Substitutions in a nanobody designed against 5-formyltetrahydrofolate cyclo-ligase

Target, 5-formyltetrahydrofolate cyclo-ligase from Oxalobacteraceae: MQNKTELRKTLLASRNAITDEQRQLWDKQLVEKIMAWWTIKRLHTIGVYWPMRGEPDLNAAYATLAELGVQLALPVVVRDNAPLKFCAWTPGDPVIKDRYGAAVPADQHTELQPQALIIPCVGFNTQRFRLGYGGGFYDRTLASVPRPHTIGVAYAHAETVFSADPYDIALDMVMTPSMTLAQDHA

Starting nanobody (numbered sequentially, not by an antibody scheme): QVQLVESGGGLVQAGGSLRLSCAASGFTLGMSIVHWYRQAPGKEREWVAAITIGVNFKHYADSVKGRFTISRDNAKNTVYLQMNSLKPEDTAVYYCNVVKLRRFLPNLEYWGQGTQVTVSA

Here is the predicted structure of the unmutated complex.
């Protein structure tokens, strides 16, 4: 069993080494995949993430979805060990940094209940379990019902082998620029 | 009265081309997702292509990529499906579906009656 702390460190180093040219190509491919998914699902409220730490930059998808009338929301930490809340955000709205360094909407008056979440992954495995930054905020969020539809996003390097913890929740879908993993029937 | 009318179907030999039209009346396409679906006899309906009007995003089923092109004529309130290099497997009734997007209200969904495409060997 790989130590997950060491695995995260390795995957983050690999992600940080990706060139700007490669990121532009892969981000464009992921944006196209998110848009294709949306044309089929037609959801009107989606939780997204602010790209940081070398995460895939999906802002072109956010701008397009908002132009089409989709309500977007960014995750906000309420307190340690609690589920995330999702506050309305439109591209161009002001953001501030919270105490964890994450960008959150400056105006947090409107909480939304997303129909789907787009979730950045440090790593993922073939069973669609997510390796995140270690804080467990998404896992706690997904433990509640009703559960939104979940799409993990990552670059291809992030596919790896690890065992999920007993209470981890498999994502419904994981997208990389070249591949999509989706839940299968048994 | 709101209508979607498909046209341009017919009989064509394998390798040939057809252009289908989906004309909207009674509403402006505006911000809409326009889908083409097809259904062969005895088979389930299958998604073919989509265009998201307003942002000009286009997406195709793997079975038709490189052969089919979806487009819009802004002046005619019409979406087209250009079908090239047709195969007998493309034989089906083709349906136009419009999902009209509305900010803060449920989307509206409309279907056409379909147009037959028959591709002979």
């Amino acid at each position: 069993m790989q130590n997950k702390t060491e695995l995260r460190k390795t995957l983050l180093a690999s992600r940080n080494a990706i060139t700007d040219e490669q990121r532009q190509l892969w981000d464009k491919q992921l944006v196209e995949k998110i848009m294709a998914w949306w044309t089929i699902k037609r959801l009107h409220t989606i939780g997204v993430y602010w790209p940081m730490r070398g995460e895939p930059d999906l802002n072109a998808a956010y701008a397009t979805l908002a132009e089409l009338g989709v309500q977007l929301a960014l995750p906000v930490v309420v307190r340690d060990n609690a589920p995330l809340k999702f506050c309305a955000w439109t591209p161009g709205d002001p953001v501030i940094k919270d105490r964890y360094g994450a960008a959150v909407p400056a105006d947090q008056h409107t909480e939304l209940q997303p129909q789907a979440l787009i979730i950045p992954c440090v790593g993922f495995n073939t069973q669609r379990f997510r390796l995140g930054y270690g804080g467990g905020f998404y896992d706690r969020t997904l433990a509640s019902v009703p559960r939104p539809h979940t799409i993990g996003v990552a670059y291809a390097h992030a596919e790896t082998v690890f065992s999920a913890d007993p209470y981890d929740i498999a994502l419904d879908m994981v997208m990389t620029p070249s591949m999509t993993l989706a839940q299968d029937h048994a | 009265q709101v209508q979607l009318v498909e046209s341009g179907g017919g009989l064509v030999q394998a390798g040939g081309s057809l252009r289908l039209s989906c004309a909207a009346s009674g509403f402006t396409l505006g911000m809409s997702i326009v889908h083409w679906y097809r259904q062969a006899p005895g088979k389930e309906r299958e998604w073919v292509a989509a265009i998201t009007i307003g942002v000009n995003f286009k997406h195709y089923a793997d079975s038709v990529k490189g052969r089919f092109t979806i487009s819009r004529d802004n002046a005619k309130n019409t979406v087209y499906l250009q079908m090239n290099s047709l195969k007998p497997e493309d034989t089906a009734v083709y349906y136009c579906n419009v999902v009209k997007l509305r900010r803060f209200l449920p989307n509206l969904e409309y279907w056409g009656q379909g147009t037959q495409v028959t591709v002979s060997a």

All structures and effects on binding are computed predictions, presumably reasonable but not measured.

Variant 1. The CDR1 substitution p.Met31His is predicted to be neutral. Binder Met31 rests against target Leu68, whereas the more polar histidine only grazes target Glu67. This hydrophobic contact therefore seems to contribute little, and the starting design remains the baseline.

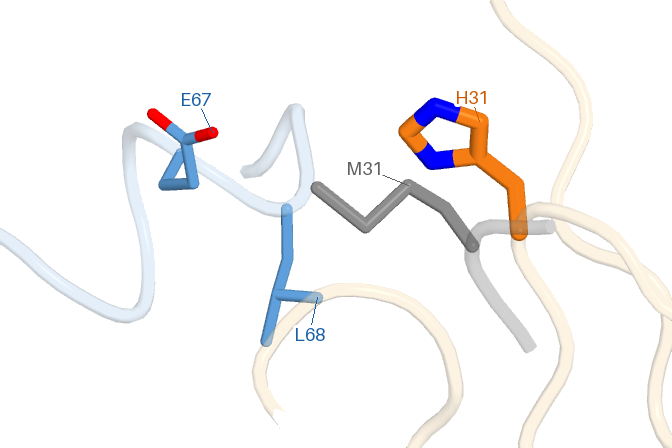
Close-up of p.Met31His with target Glu67 and Leu68, showing the old side chain in gray, the new one in orange and target residues in blue. In every panel, a dashed line is a polar contact in that particular model; only those that persist from model to model count as bonds in the text.

Variant 2. The combination p.Thr52Ile + p.Val55Ile + p.Glu109Arg is far inferior by the score. In the baseline, CDR2 residues Thr52 and Val55 meet target Leu68, Val55 also reaches target Thr64 and Glu67, and CDR3 Glu109 forms a salt bridge with target Arg42. The variant cannot be placed reliably on the target. Repulsion between the arginines is a plausible cause, although the bulkier isoleucines may contribute.

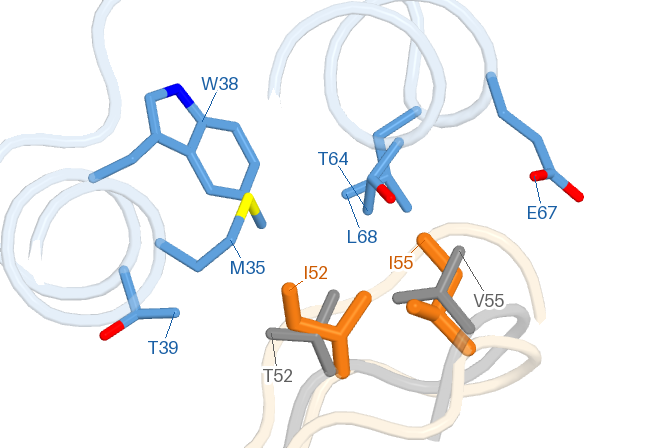
The substitutions p.Val55Ile and p.Thr52Ile, overlaid on the baseline pose, with target Thr39, Thr64, Glu67 and Leu68.

Variant 3. For p.Ile33Met + p.Val55Ala + p.Phe104Leu, the predicted effect is strongly negative. CDR1 Ile33 originally sits against target Trp38, Thr39 and Arg42, while CDR3 Phe104 only brushes target Gln71. No dependable complex emerges. A flexible methionine at 33 and a shorter side chain at 55 could each loosen the fit, but their effects cannot be separated.

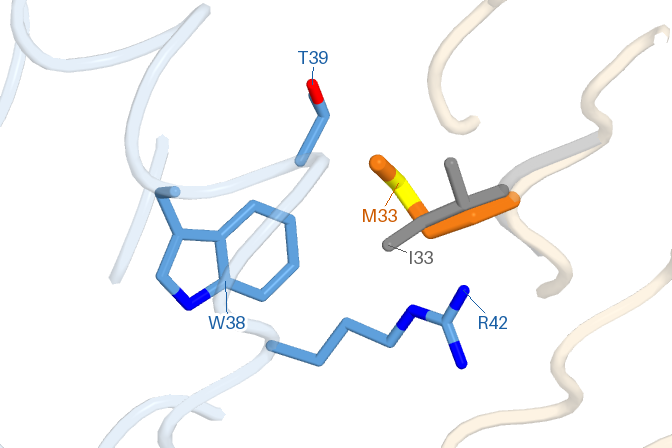
The substitution p.Ile33Met, overlaid on the baseline pose, with target Trp38, Thr39 and Arg42.

Variant 4. With p.Thr52Gly + p.Ile53Leu + p.Leu101Phe, the nanobody is predicted to bind much more weakly. The original residues gather around target Leu68: Thr52 touches it, Ile53 does so faintly, and CDR3 Leu101 bridges it and target Trp38. The variant's binding mode is uncertain. Glycine may make CDR2 too mobile, or phenylalanine may not fit the space that leucine fills.

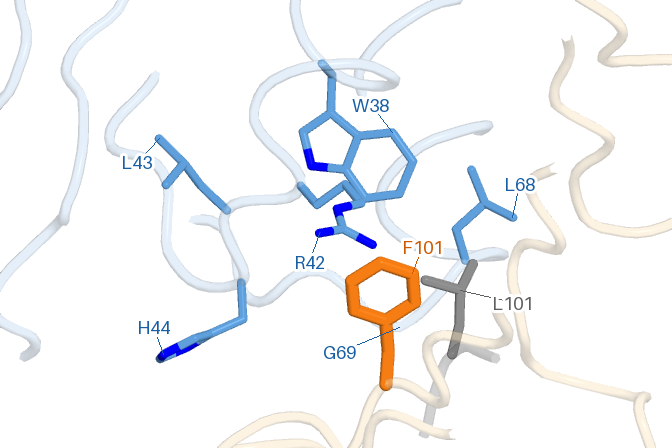
Close-up of p.Leu101Phe among target Trp38, Arg42, Leu43 and Leu68.

Variant 5. The set p.Val55Thr + p.Phe57Tyr + p.Leu101Phe is predicted to be highly deleterious. Baseline Phe57, in CDR2, lies along target Glu32, Met35, Ala36 and Thr39. The substitutions add hydroxyl groups at nonpolar contact positions and again enlarge residue 101. Burying unpaired hydroxyls could be costly, but the modelled complex is too uncertain to show this.

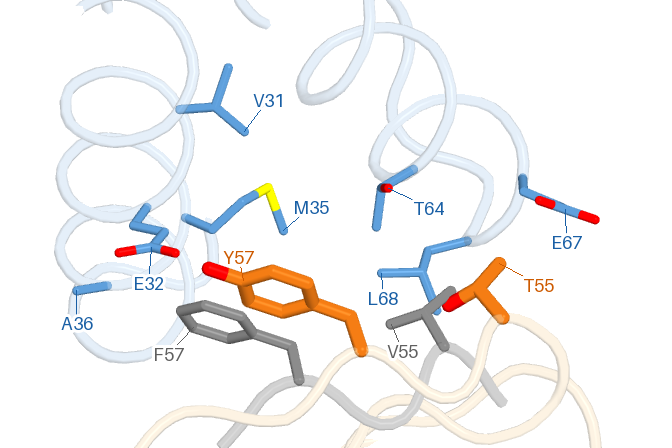
Close-up of p.Phe57Tyr and p.Val55Thr with target Glu32, Met35, Ala36, Thr64 and Leu68.

Variant 6. A large negative effect is predicted for p.Val55Leu + p.Leu101Lys + p.Asn107Leu. CDR3 Asn107 has only a marginal contact with target Arg42 to lose, whereas lysine at 101 brings a charge to a position facing target Trp38 and Leu68. That mismatch is a reasonable suspect, though it is not isolated and the variant has no trustworthy placement.

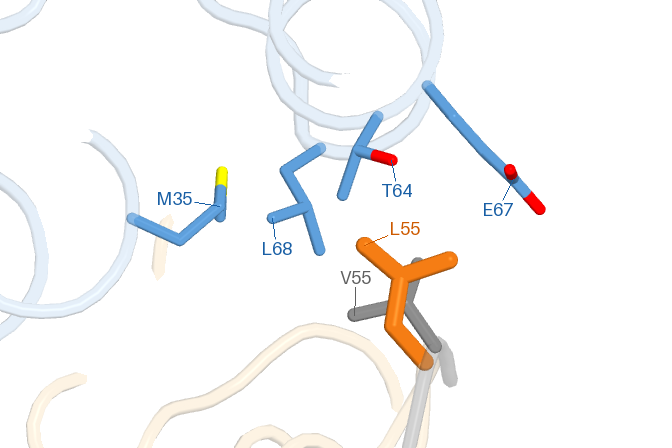
The substitution p.Val55Leu, overlaid on the baseline pose, with target Met35, Thr64, Glu67 and Leu68.

Variant 7. The combination p.Met31Phe + p.Gly54Lys + p.Phe104Tyr is far superior by the score and becomes the baseline. Phe31 keeps the contact with target Leu68, Lys54 in CDR2 extends over target Glu67 and Leu68, and Tyr104 settles against target Gln71. Elsewhere, binder His59 gains target Ile40 and binder Asn107 hydrogen-bonds to the backbone of target Arg42, while binder Val55 loses target Glu67. Fuller packing and a positive charge near the glutamate may both help, but no single substitution can be credited.

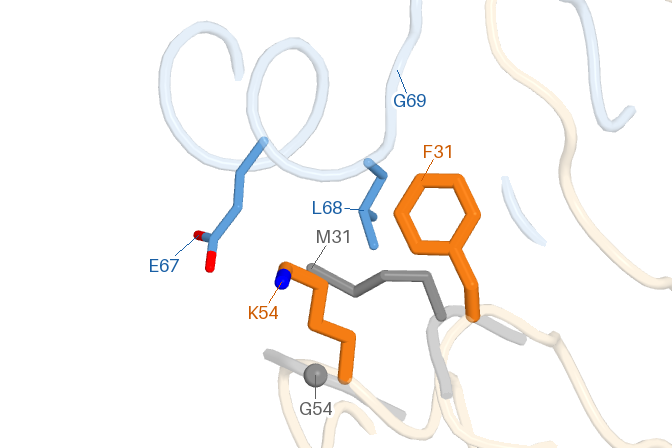
Close-up of p.Met31Phe and p.Gly54Lys with target Glu67, Leu68 and Gly69.

Variant 8. The substitution p.Arg103Lys leaves predicted binding essentially unchanged. CDR3 Arg103 leans on Gly69 in a target loop, which lysine scarcely reaches. With the charge preserved, that contact appears to matter little. The baseline keeps arginine.

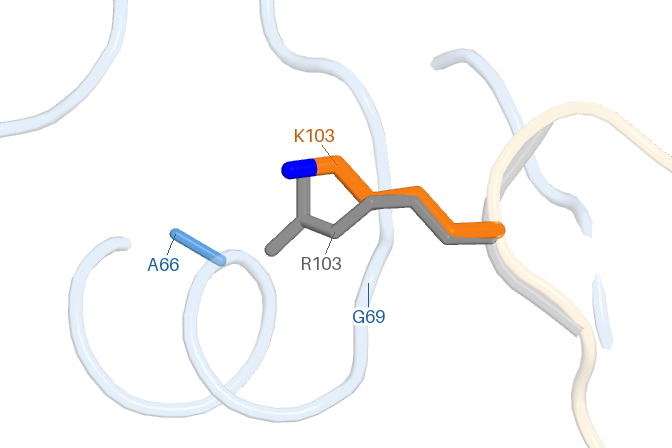
Close-up of p.Arg103Lys beside target Ala66 and Gly69.

Variant 9. With p.Phe57Leu, the nanobody is predicted to bind more tightly, and the substitution is carried forward. Phe57 covers target Met35, Ala36 and Thr39, whereas leucine touches only Met35. Binder Tyr37 gains a hydrogen bond to target Arg42, but binder Ile33, Lys54 and His59 lose target Arg42, Leu68 and Ile40, respectively. The contacts do not clearly explain the gain; a smaller side chain may let the nanobody sit more comfortably against the helix.

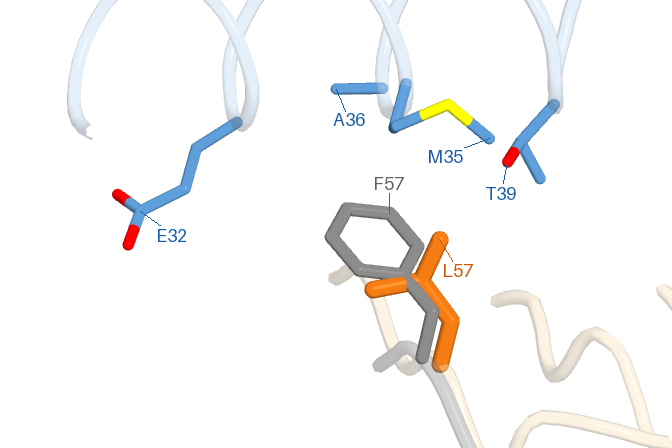
Close-up of p.Phe57Leu with target Glu32, Met35, Ala36 and Thr39.

Variant 10. The substitution p.His35Trp is predicted to be severely deleterious. CDR1 His35 nestles against target Thr39, Ile40 and Arg42, hydrogen-bonding to the Thr39 backbone and to Arg42. With tryptophan, no credible arrangement is found. The larger ring probably neither fits this space nor reproduces histidine's hydrogen bonds.

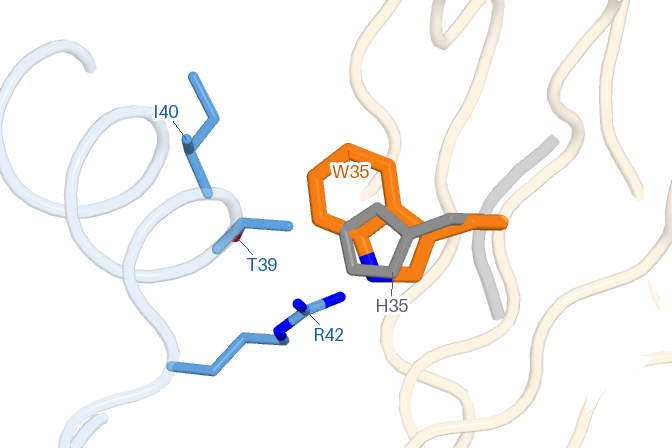
Close-up of p.His35Trp with target Thr39, Ile40 and Arg42.

Variant 11. The pair p.His35Arg + p.Tyr104Leu has a strongly negative predicted effect. Besides His35, it replaces a tyrosine that now lies across target Gly69, Val70 and Gln71 and shares a main-chain hydrogen bond with Gly69. The new contacts cannot be assigned with confidence. Arginine may repel target Arg42, and leucine may cover less surface than the aromatic ring.

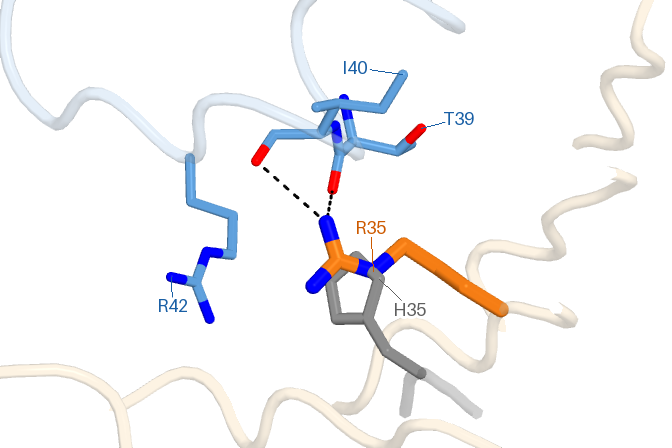
Close-up of p.His35Arg with target Thr39, Ile40 and Arg42.

Variant 12. By the score, p.His59Phe + p.Pro106Arg is far inferior. In CDR2, Phe59 retains target Ala36 and Thr39 and adds Glu32 and Met35, but cannot make histidine's hydrogen bond to Thr39. In CDR3, Arg106 only skims target His44, on which proline rests. Binder Val55 regains target Glu67, while binder Phe31 loses target Leu68 and binder Tyr37 loses its bond to target Arg42. Broader packing apparently does not offset these losses.

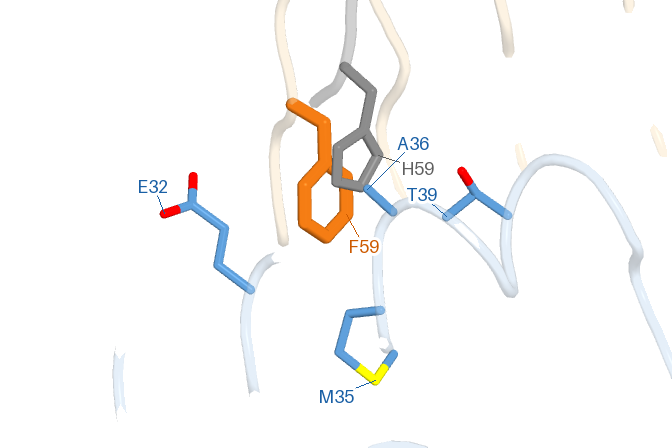
Close-up of p.His59Phe with target Glu32, Met35, Ala36 and Thr39.

Variant 13. A nanobody carrying p.Arg103Gly + p.Glu109Asp is predicted to bind much more weakly. Gly103 makes only glancing contact with target His44 and Gly69, while Asp109 preserves the salt bridge to target Arg42. These small differences do not account for so large a loss. Greater CDR3 flexibility or the shorter reach of aspartate could be responsible.

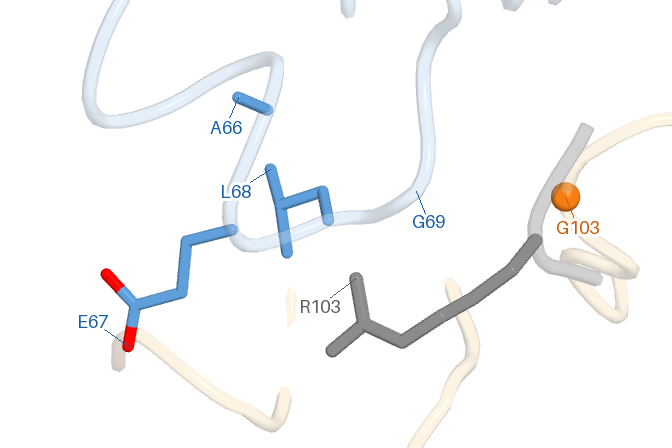
Close-up of p.Arg103Gly with target Ala66, Glu67, Leu68 and Gly69.

Variant 14. The predicted effect of p.Asn97His is negative. Asn97, at the base of CDR3, hydrogen-bonds to target Arg42, which histidine hardly contacts. Binder Tyr37 also loses its bond to that arginine and binder His35 loses target Ile40, although binder Ile33 regains contact with the arginine. The larger ring seems to disturb this polar network.

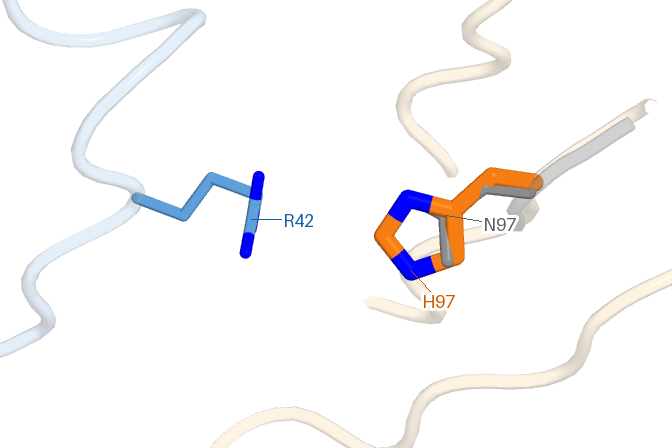
Close-up of p.Asn97His beside target Arg42.

Variant 15. The set p.Asn97His + p.Leu101Phe + p.Asn107Arg is predicted to be highly deleterious. Both asparagines hydrogen-bond to target Arg42 in the baseline, Asn107 to its backbone, and Leu101 meets target Trp38 and Leu68. The variant's position on the target is unresolved. His97 is unfavorable alone, and bulk at 101 or positive charge at 107 may compound the effect.

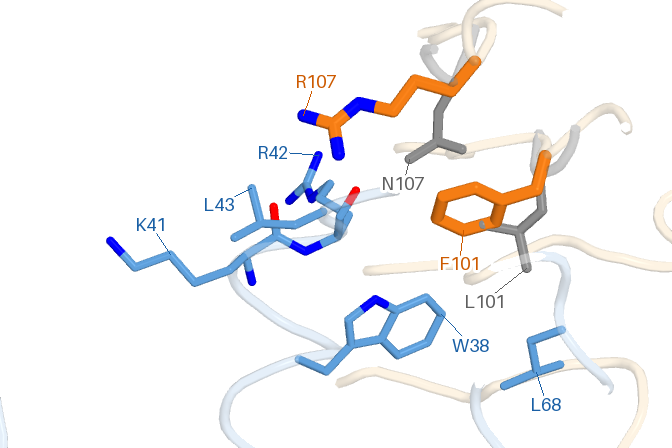
The substitutions p.Leu101Phe and p.Asn107Arg, overlaid on the baseline pose, with target Trp38, Lys41, Arg42 and Leu68.

Variant 16. The pair p.Thr52Val + p.Asn107Gly is predicted to be beneficial and joins the baseline. Val52 keeps target Leu68 and adds target Thr39. Gly107 has no stable contact, so the bond to the backbone of target Arg42 disappears, as does binder Tyr37's bond to that residue. Exchanging a hydroxyl for a methyl at 52 plausibly suits the nonpolar surroundings without adding bulk, but glycine could also ease the CDR3 conformation.

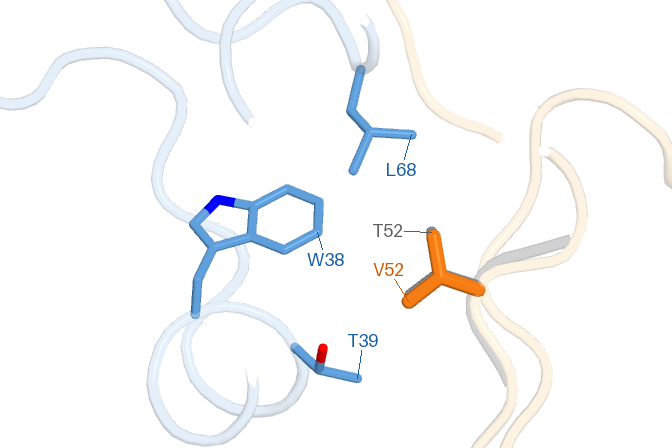
Close-up of p.Thr52Val with target Trp38, Thr39 and Leu68.

The best design overall is variant 16, which carries p.Met31Phe + p.Thr52Val + p.Gly54Lys + p.Phe57Leu + p.Phe104Tyr + p.Asn107Gly. It is far superior to the starting design by the score, and its interface is predicted with confidence.

Final sequence: QVQLVESGGGLVQAGGSLRLSCAASGFTLGFSIVHWYRQAPGKEREWVAAIVIKVNLKHYADSVKGRFTISRDNAKNTVYLQMNSLKPEDTAVYYCNVVKLRRYLPGLEYWGQGTQVTVSA

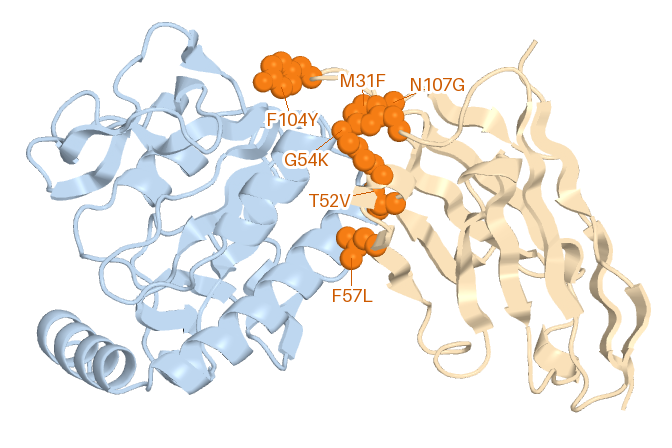
The whole final complex, with the target in pale blue, the binder in pale orange and side chains that differ from the start as orange spheres.

The predictions favor a binder that covers the target's helical surface at Met35, Trp38, Thr39 and Leu68 with mostly aliphatic side chains of modest size. Binder Ile33, Val52, Val55, Leu57 and Leu101 do this, with Phe31 also on target Leu68 and framework Trp47 on target Ile40. Leucine is preferred to phenylalanine at 57. Binder Lys54 beside target Glu67 and Tyr104 along target Gly69 to Gln71 extend the interface, though their predicted benefit is seen only together with Phe31.

Around target Thr39 and Arg42, the predictions favor closely fitting polar groups: histidine at binder positions 35 and 59, asparagine at 97 and the salt-bridging glutamate at 109. The clearest things to avoid are tryptophan at 35 and histidine at 97, each unfavorable alone. Evidence from combined substitutions also argues, less directly, against placing arginine near target Arg42, replacing binder Val55 or Leu101, and giving up the loop contacts of binder Tyr104 and Pro106. Extra contacts alone do not ensure tighter predicted binding.